The starting design was an 89-residue helical minibinder that laid its first and second helices against a bacterial tetratricopeptide repeat protein.

Target sequence: MLEPSRAADISPTKQDPTWLTESRASIKSEKYDQAIKQLQGANDTSSADWNNLMGYSLRKKQPPDLVGAEKYYQAALKLNPEHRGALEYYGKLKLINNDLPGAEALLARLDKACTFGCEEYTDLKEAIQKYKSKK

Starting binder sequence: QSEKTRALKRKVRLLEEQIRNAQIYLRMLRARLARLQAQGQGQEAIAYTQEDIRIAEADLRATQQRLANLLVAVRVQRAIDALEEQQNQ

Backbone model:
Amino acid sequence: MLEPSRAADISPTKQDPTWLTESRASIKSEKYDQAIKQLQGANDTSSADWNNLMGYSLRKKQPPDLVGAEKYYQAALKLNPEHRGALEYYGKLKLINNDLPGAEALLARLDKACTFGCEEYTDLKEAIQKYKSKK
Amino acid sequence: QSEKTRALKRKVRLLEEQIRNAQIYLRMLRARLARLQAQGQGQEAIAYTQEDIRIAEADLRATQQRLANLLVAVRVQRAIDALEEQQNQ
């Protein structure tokens, strides 16, 4: 009296990919080269999160790869134009490159993406204000 | 004099600033594109700049639409404020 239901037919639940969990842990530990290796191993270039984490790690590693970071942030935003992390991080990269108009454009996109406010908007706005106060 | 009207007007000023900044950004991008094309180098940079221009133009149009809608909301709230002020007289 048992015949199991077709328990093997239960569709897998959606769960974070291994590369996402591992690379975020590496980033939290400030091991950016390790995060890059983990992301490159998975090579999930069609994921906005994947591209954003590549861009962030390239920006944060020493020495930073700012050209590579920009490429990956642009890819993340092409995949998801309202990706809040990518909008913030690319906006900060614009400031590093002395492109204040570009940073302001990304802040405006964040304002649209964050109807009730978000930490990404506040953080980029503060970075822009700090940038302006230097000059 | 309602706080709702003041909050809406603050958003209007923010959107007007965003439009002005977007126009500055578009001017900068178009100038960058012209320089890249004149140099005959950086095919990847040309493509990125063209895409940035397309995105910035769409964002400007969307922000202009958001402003138009918000100005209607300001008009309505001011009318409500005026009626409430009349009732307090």

On the binder's first helix, Ile24, Tyr25 and Met28 gathered around target Pro101, Asn21 rested on target Glu104, and Lys11 and Gln18 reached target Asp111. On the second, Asp59 and Arg66 faced the target's charged patch of Arg109, Asp111 and Lys112, while Tyr48 met target Gln74. All structures and binding outcomes here are computed predictions, untested by experiment. Each step made one mutation in the incumbent, the best binder up to that point.

## Step 1: glutamine 18 to glycine

Binder Gln18 lay against target Ala108 and hydrogen-bonded to Asp111. With glycine there, the binder was predicted to bind far more weakly than the incumbent. No reliable pose emerged. Glycine removes the side chain behind those contacts and tends to loosen helices, and either effect could have contributed.

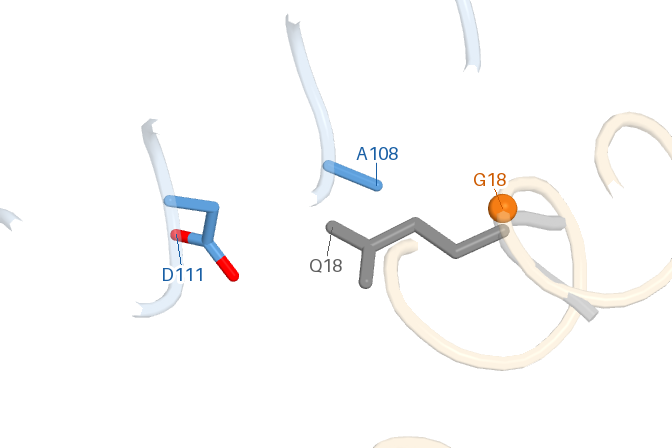
Glutamine 18 to glycine on the incumbent's pose, with the old side chain gray, the new residue orange, and target Ala108 and Asp111 blue. These views use one predicted model apiece and draw its polar contacts as dashes; the text follows the consensus of the predictions, so the two can differ.

## Step 2: aspartate 59 to glutamine

Binder Asp59 leaned on target Arg109 and formed a salt bridge with it. Set against the incumbent, the glutamine variant was a much weaker predicted binder. Gln59 still touched Arg109, but the bridge disappeared and the binder shifted, suggesting that the negative charge helped hold it in place.

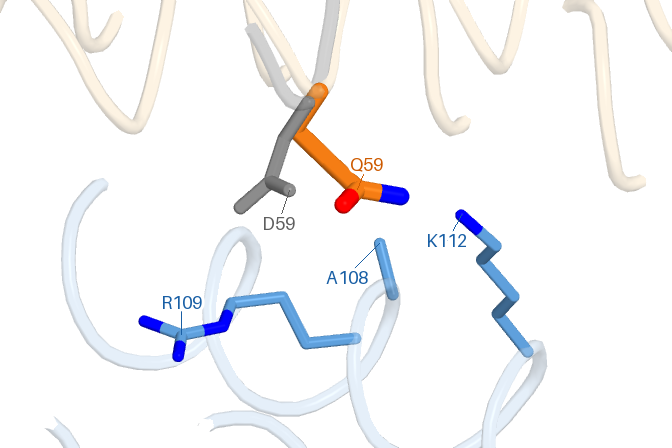
Aspartate 59 to glutamine, with target Ala108, Arg109 and Lys112.

## Step 3: isoleucine 55 to tyrosine

Ile55, on the binder's second helix, only grazed target Arg109. Of the incumbent and the tyrosine variant, the better predicted binder was the incumbent.

Tyr55 packed against Arg109 and hydrogen-bonded to the backbone of target Leu77, while binder Tyr48 gained contact with target Lys71 and a backbone hydrogen bond with Gln74. However, binder Asp52 came near the like-charged target Glu70, and binder Ile24 and Met28 lost target Pro101 and Asp99, respectively. Those costs apparently outweighed the gains.

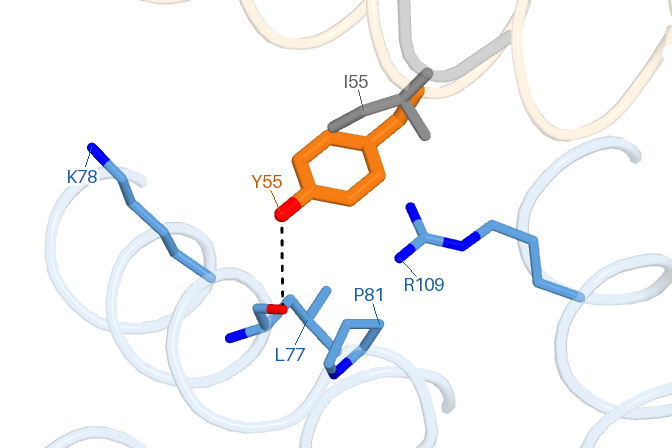
Isoleucine 55 to tyrosine, with target Leu77, Lys78, Pro81 and Arg109.

## Step 4: lysine 11 to tyrosine

Binder Lys11 formed a salt bridge with target Asp111. The tyrosine variant's predicted binding was far inferior to the incumbent's, and its position on the target was uncertain. A bulky ring may have fitted poorly beside Asp111, so the lost charge need not have been the cause.

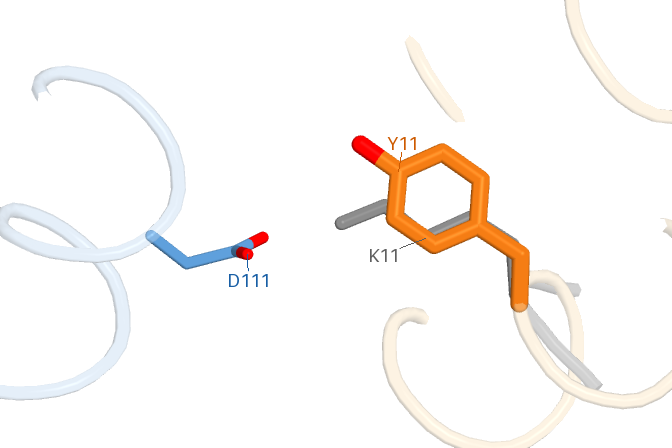
Lysine 11 to tyrosine on the incumbent's pose, with target Asp111.

## Step 5: tyrosine 25 to arginine

Binder Tyr25 covered target Pro101, Gly102 and Ala105. Modelling arginine there suggested much poorer binding, with no dependable pose. Those small target residues offer a largely nonpolar surface, which probably suited a flat ring better than a flexible, charged chain.

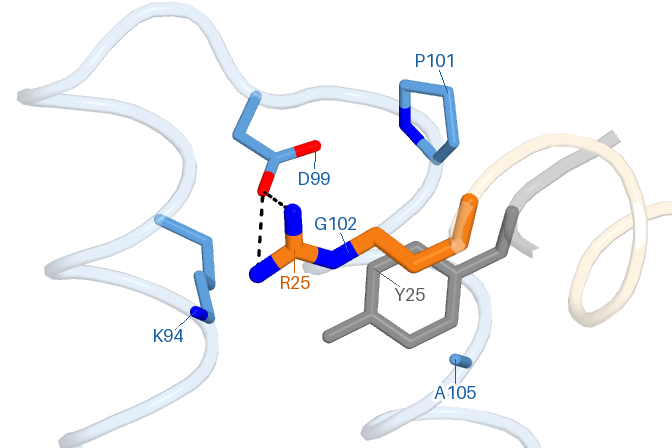
Tyrosine 25 to arginine, with target Lys94, Asp99, Pro101, Gly102 and Ala105.

## Step 6: tyrosine 48 to glutamate

Binder Tyr48 rested against target Gln74. The glutamate variant was predicted to bind far more weakly than the incumbent and could not be placed with confidence. A smaller, charged side chain may have been a poor substitute for the ring's broad surface.

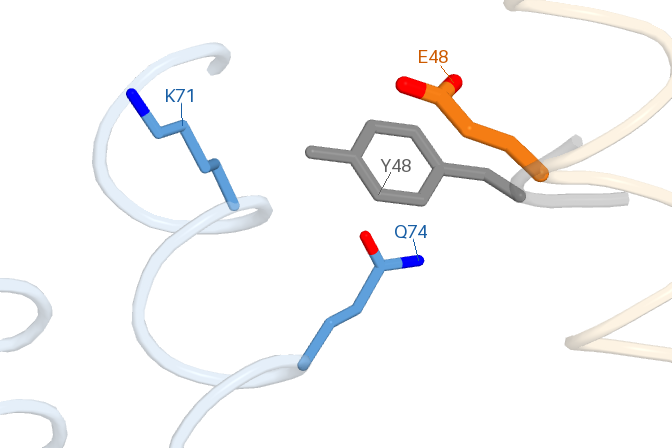
Tyrosine 48 to glutamate on the incumbent's pose, with target Lys71 and Gln74.

## Step 7: glutamine 18 to tryptophan

Tryptophan replaced the binder glutamine that touched target Ala108 and hydrogen-bonded to Asp111. Beside the incumbent, this was a much weaker binder in the prediction. No convincing complex formed, perhaps because the large ring could neither fit the space nor reproduce glutamine's hydrogen bond.

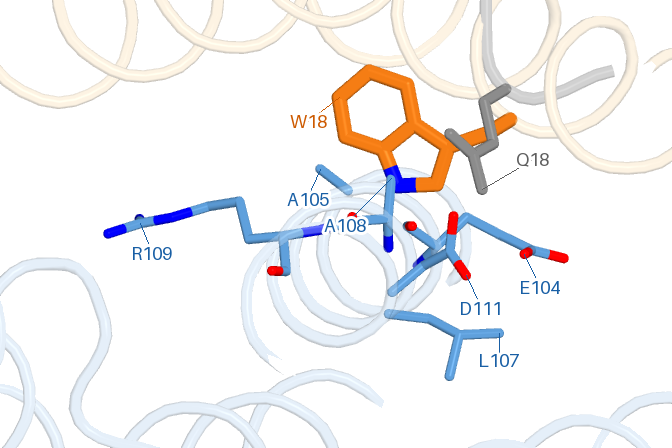
Glutamine 18 to tryptophan on the incumbent's pose, with target residues including Glu104, Ala108 and Asp111.

## Step 8: aspartate 59 to glutamate

This mutation lengthened the binder's acidic partner for target Arg109 by one carbon. Of the two designs, the better predicted binder was the variant, which became the incumbent. Glu59 kept the packing and salt bridge with Arg109 and also bridged to target Lys112. The extra reach likely let one carboxylate serve both positive side chains.

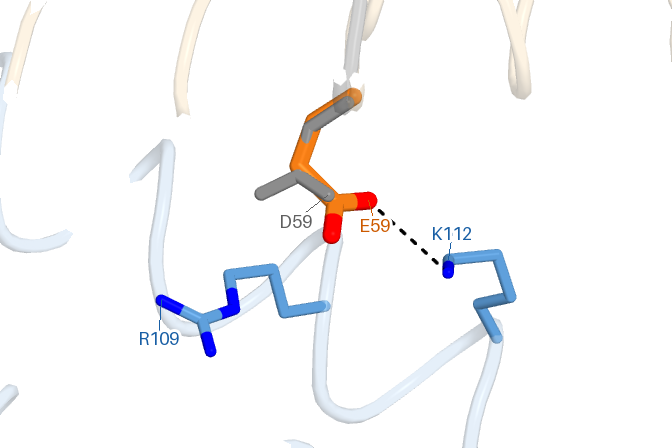
Aspartate 59 to glutamate, with target Arg109 and Lys112.

## Step 9: glutamate 59 to tyrosine

The binder's new Glu59, paired with target Arg109 and Lys112, was exchanged for tyrosine. Computed binding proved far inferior to the incumbent's. The pose was unresolved, plausibly because a neutral ring could not replace the salt bridges.

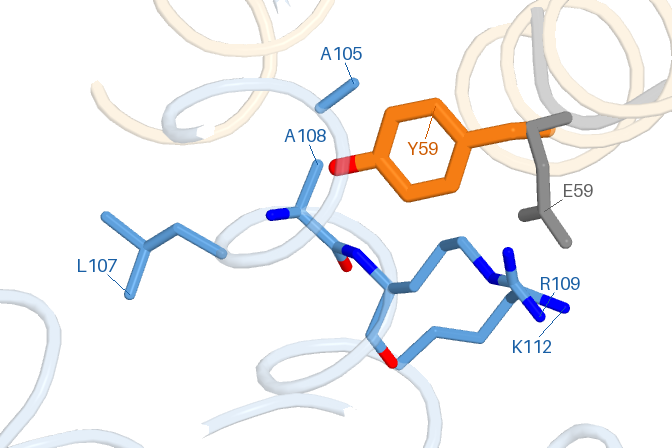
Glutamate 59 to tyrosine on the incumbent's pose, with target residues including Ala108, Arg109 and Lys112.

## Step 10: tyrosine 48 to glutamine

Binder Tyr48, which lay against target Gln74, became glutamine. The calculation pointed to much poorer binding and gave no trustworthy placement. Since neutral glutamine fared badly, as glutamate had, losing the ring seemed a likelier explanation than charge.

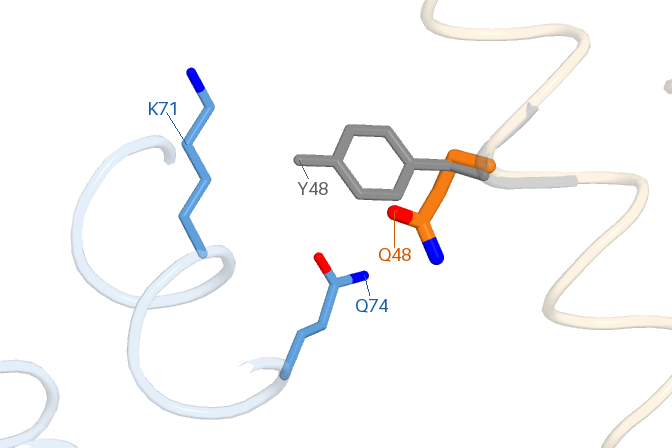
Tyrosine 48 to glutamine on the incumbent's pose, with target Lys71 and Gln74.

## Step 11: glutamine 18 to leucine

Leucine took the place of binder Gln18, the partner of target Ala108 and Asp111. This binder was expected to bind far more weakly than the incumbent, and it found no clear pose. Leucine is close to glutamine in size and favors helices, so the missing hydrogen bond was a reasonable suspect.

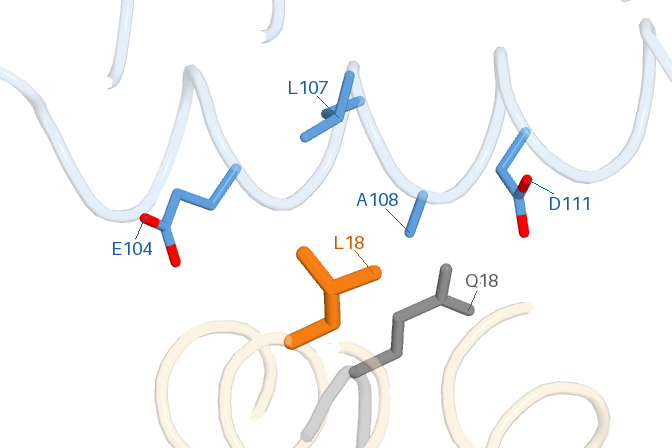
Glutamine 18 to leucine, with target Glu104, Leu107, Ala108 and Asp111.

## Step 12: lysine 11 to histidine

Binder Lys11, salt-bridged to target Asp111, became histidine. The variant was a roughly equivalent predicted binder, and the incumbent stayed. His11 hardly reached Asp111, implying that the bridge was dispensable and that tyrosine's trouble in step 4 had more to do with size or shape.

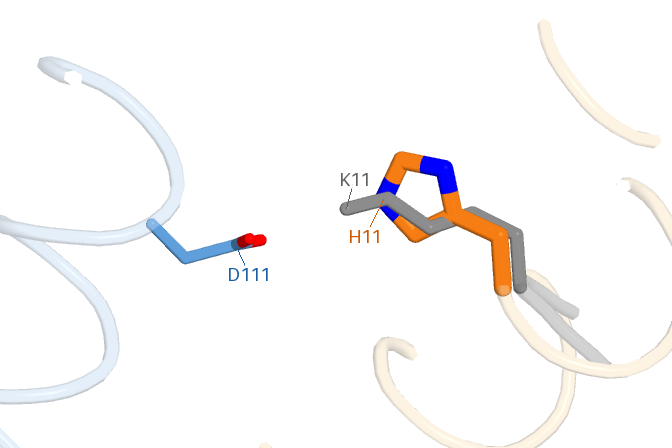
Lysine 11 to histidine, with target Asp111.

## Step 13: glutamate 59 to lysine

This mutation reversed the binder charge that paired with target Arg109 and Lys112. Between the two designs, the prediction favored the incumbent by a wide margin. The variant had no well-defined pose, consistent with repulsion between Lys59 and those positive residues.

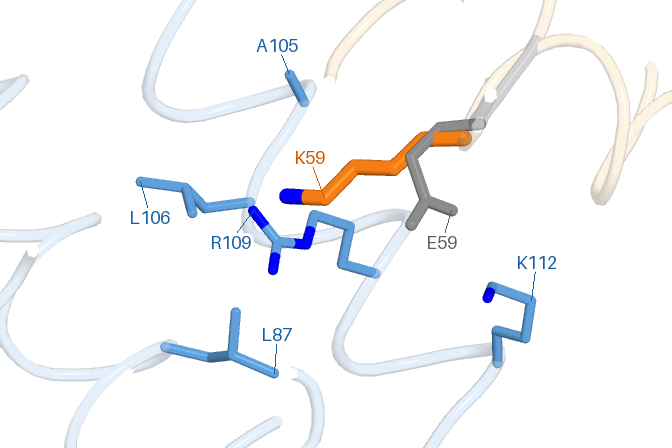
Glutamate 59 to lysine on the incumbent's pose, with target residues including Ala105, Arg109 and Lys112.

## Step 14: leucine 14 to glutamate

Leu14, on the binder's first helix, lightly brushed target Asp111 and Tyr121. The glutamate variant's predicted binding was superior, and it became the incumbent, carrying Glu59 with it.

Glu14 made no lasting contact with the target, so the contacts did not explain the gain. One possibility is that a polar residue was more comfortable at this edge of the interface, a helical turn from the binder's own Arg10 and Lys11.

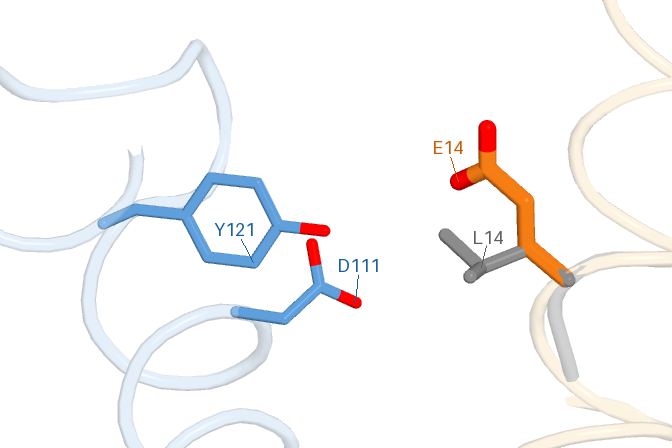
Leucine 14 to glutamate, with target Asp111 and Tyr121.

## Step 15: methionine 28 to tryptophan

Binder Met28 nestled against target Pro101 and the loop residue Asp99. Modelling tryptophan suggested far poorer binding and left the placement in doubt. Flexible methionine could presumably follow this contour where a large, rigid ring could not.

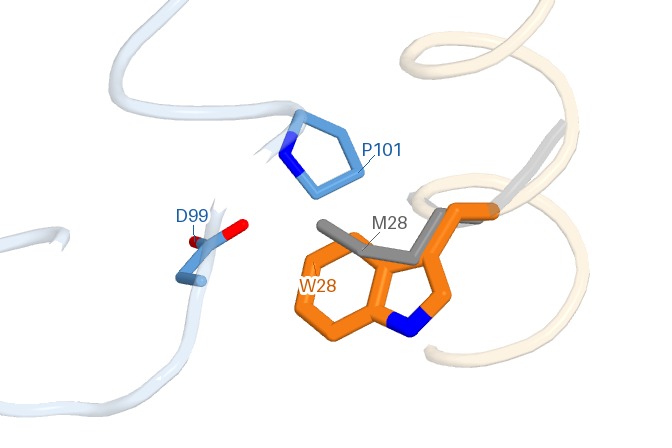
Methionine 28 to tryptophan on the incumbent's pose, with target Asp99 and Pro101.

## Step 16: glutamine 18 to threonine

Binder Gln18, still contacting target Ala108 and Asp111, became threonine. This design was predicted to bind much more weakly than the incumbent, with no reliable arrangement on the target. Threonine can form hydrogen bonds, but it was probably too short to reach Asp111.

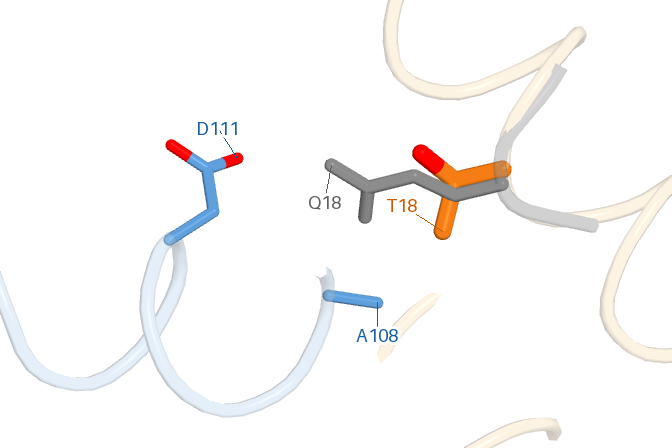
Glutamine 18 to threonine, with target Ala108 and Asp111.

## Step 17: leucine 15 to lysine

Leu15, on the binder's first helix, made only glancing contact with target Asp111. Set against the incumbent, the lysine variant was a weaker predicted binder. Lys15 gained a salt bridge to Asp111, but binder Lys11 lost its own. The mutation seemed merely to swap partners, perhaps at the cost of crowding positive charges together.

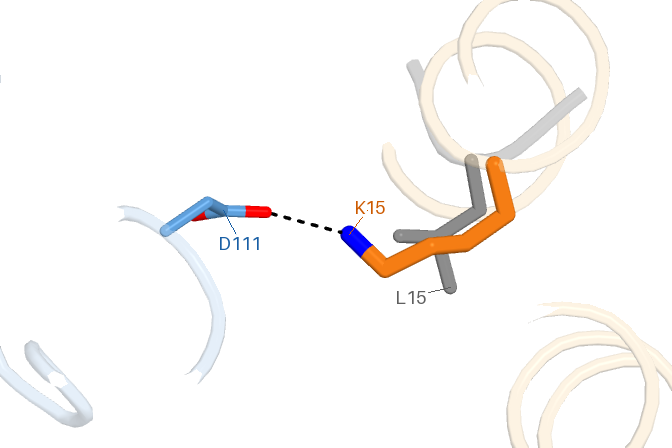
Leucine 15 to lysine, with target Asp111.

## The final design

The best design carried two mutations, aspartate 59 to glutamate and leucine 14 to glutamate, and was predicted to bind far better than the start.

Final binder sequence: QSEKTRALKRKVRELEEQIRNAQIYLRMLRARLARLQAQGQGQEAIAYTQEDIRIAEAELRATQQRLANLLVAVRVQRAIDALEEQQNQ

Its confidently modelled interface kept the main first-helix contacts. On the second helix, Glu59 bridged target Arg109 and Lys112, Ala62 lay against Lys112, and Arg66 touched Lys112 while pairing with Asp111. Binder Tyr48 was no longer among the clear contacts.

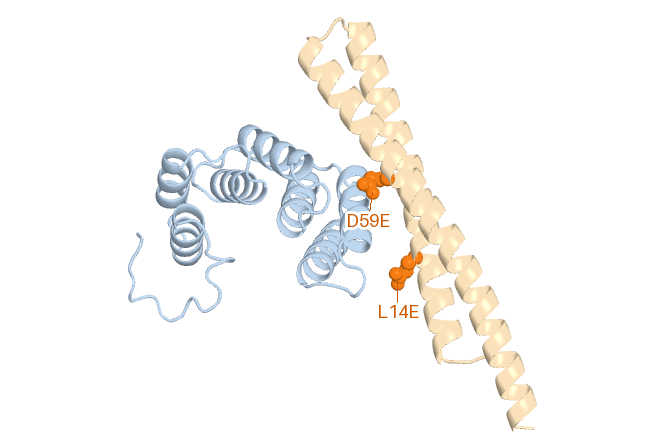
The final complex, with the target pale blue, the binder pale orange, and the changed side chains, Glu14 and Glu59, as orange spheres.

## What this target wants

The predictions favored an acid at binder position 59, with glutamate best able to span target Arg109 and Lys112. They favored glutamine at 18, apparently for its combination of reach and hydrogen bonding to target Asp111. Around target Pro101, they preferred a flat tyrosine at 25 and a flexible methionine at 28, though each faced only one alternative. Tyrosine at 48 also beat its replacements, despite its unclear final role. Binder Asn21, Ile24, Ala62 and Arg66 made contacts but were never varied.

Near the edge, position 11 accepted lysine or histidine, and 14 did better with glutamate than leucine. The predictions argued against neutral or positive residues at 59, bulky rings at 11, 18, 28 or 55, and an extra lysine at 15 competing for target Asp111.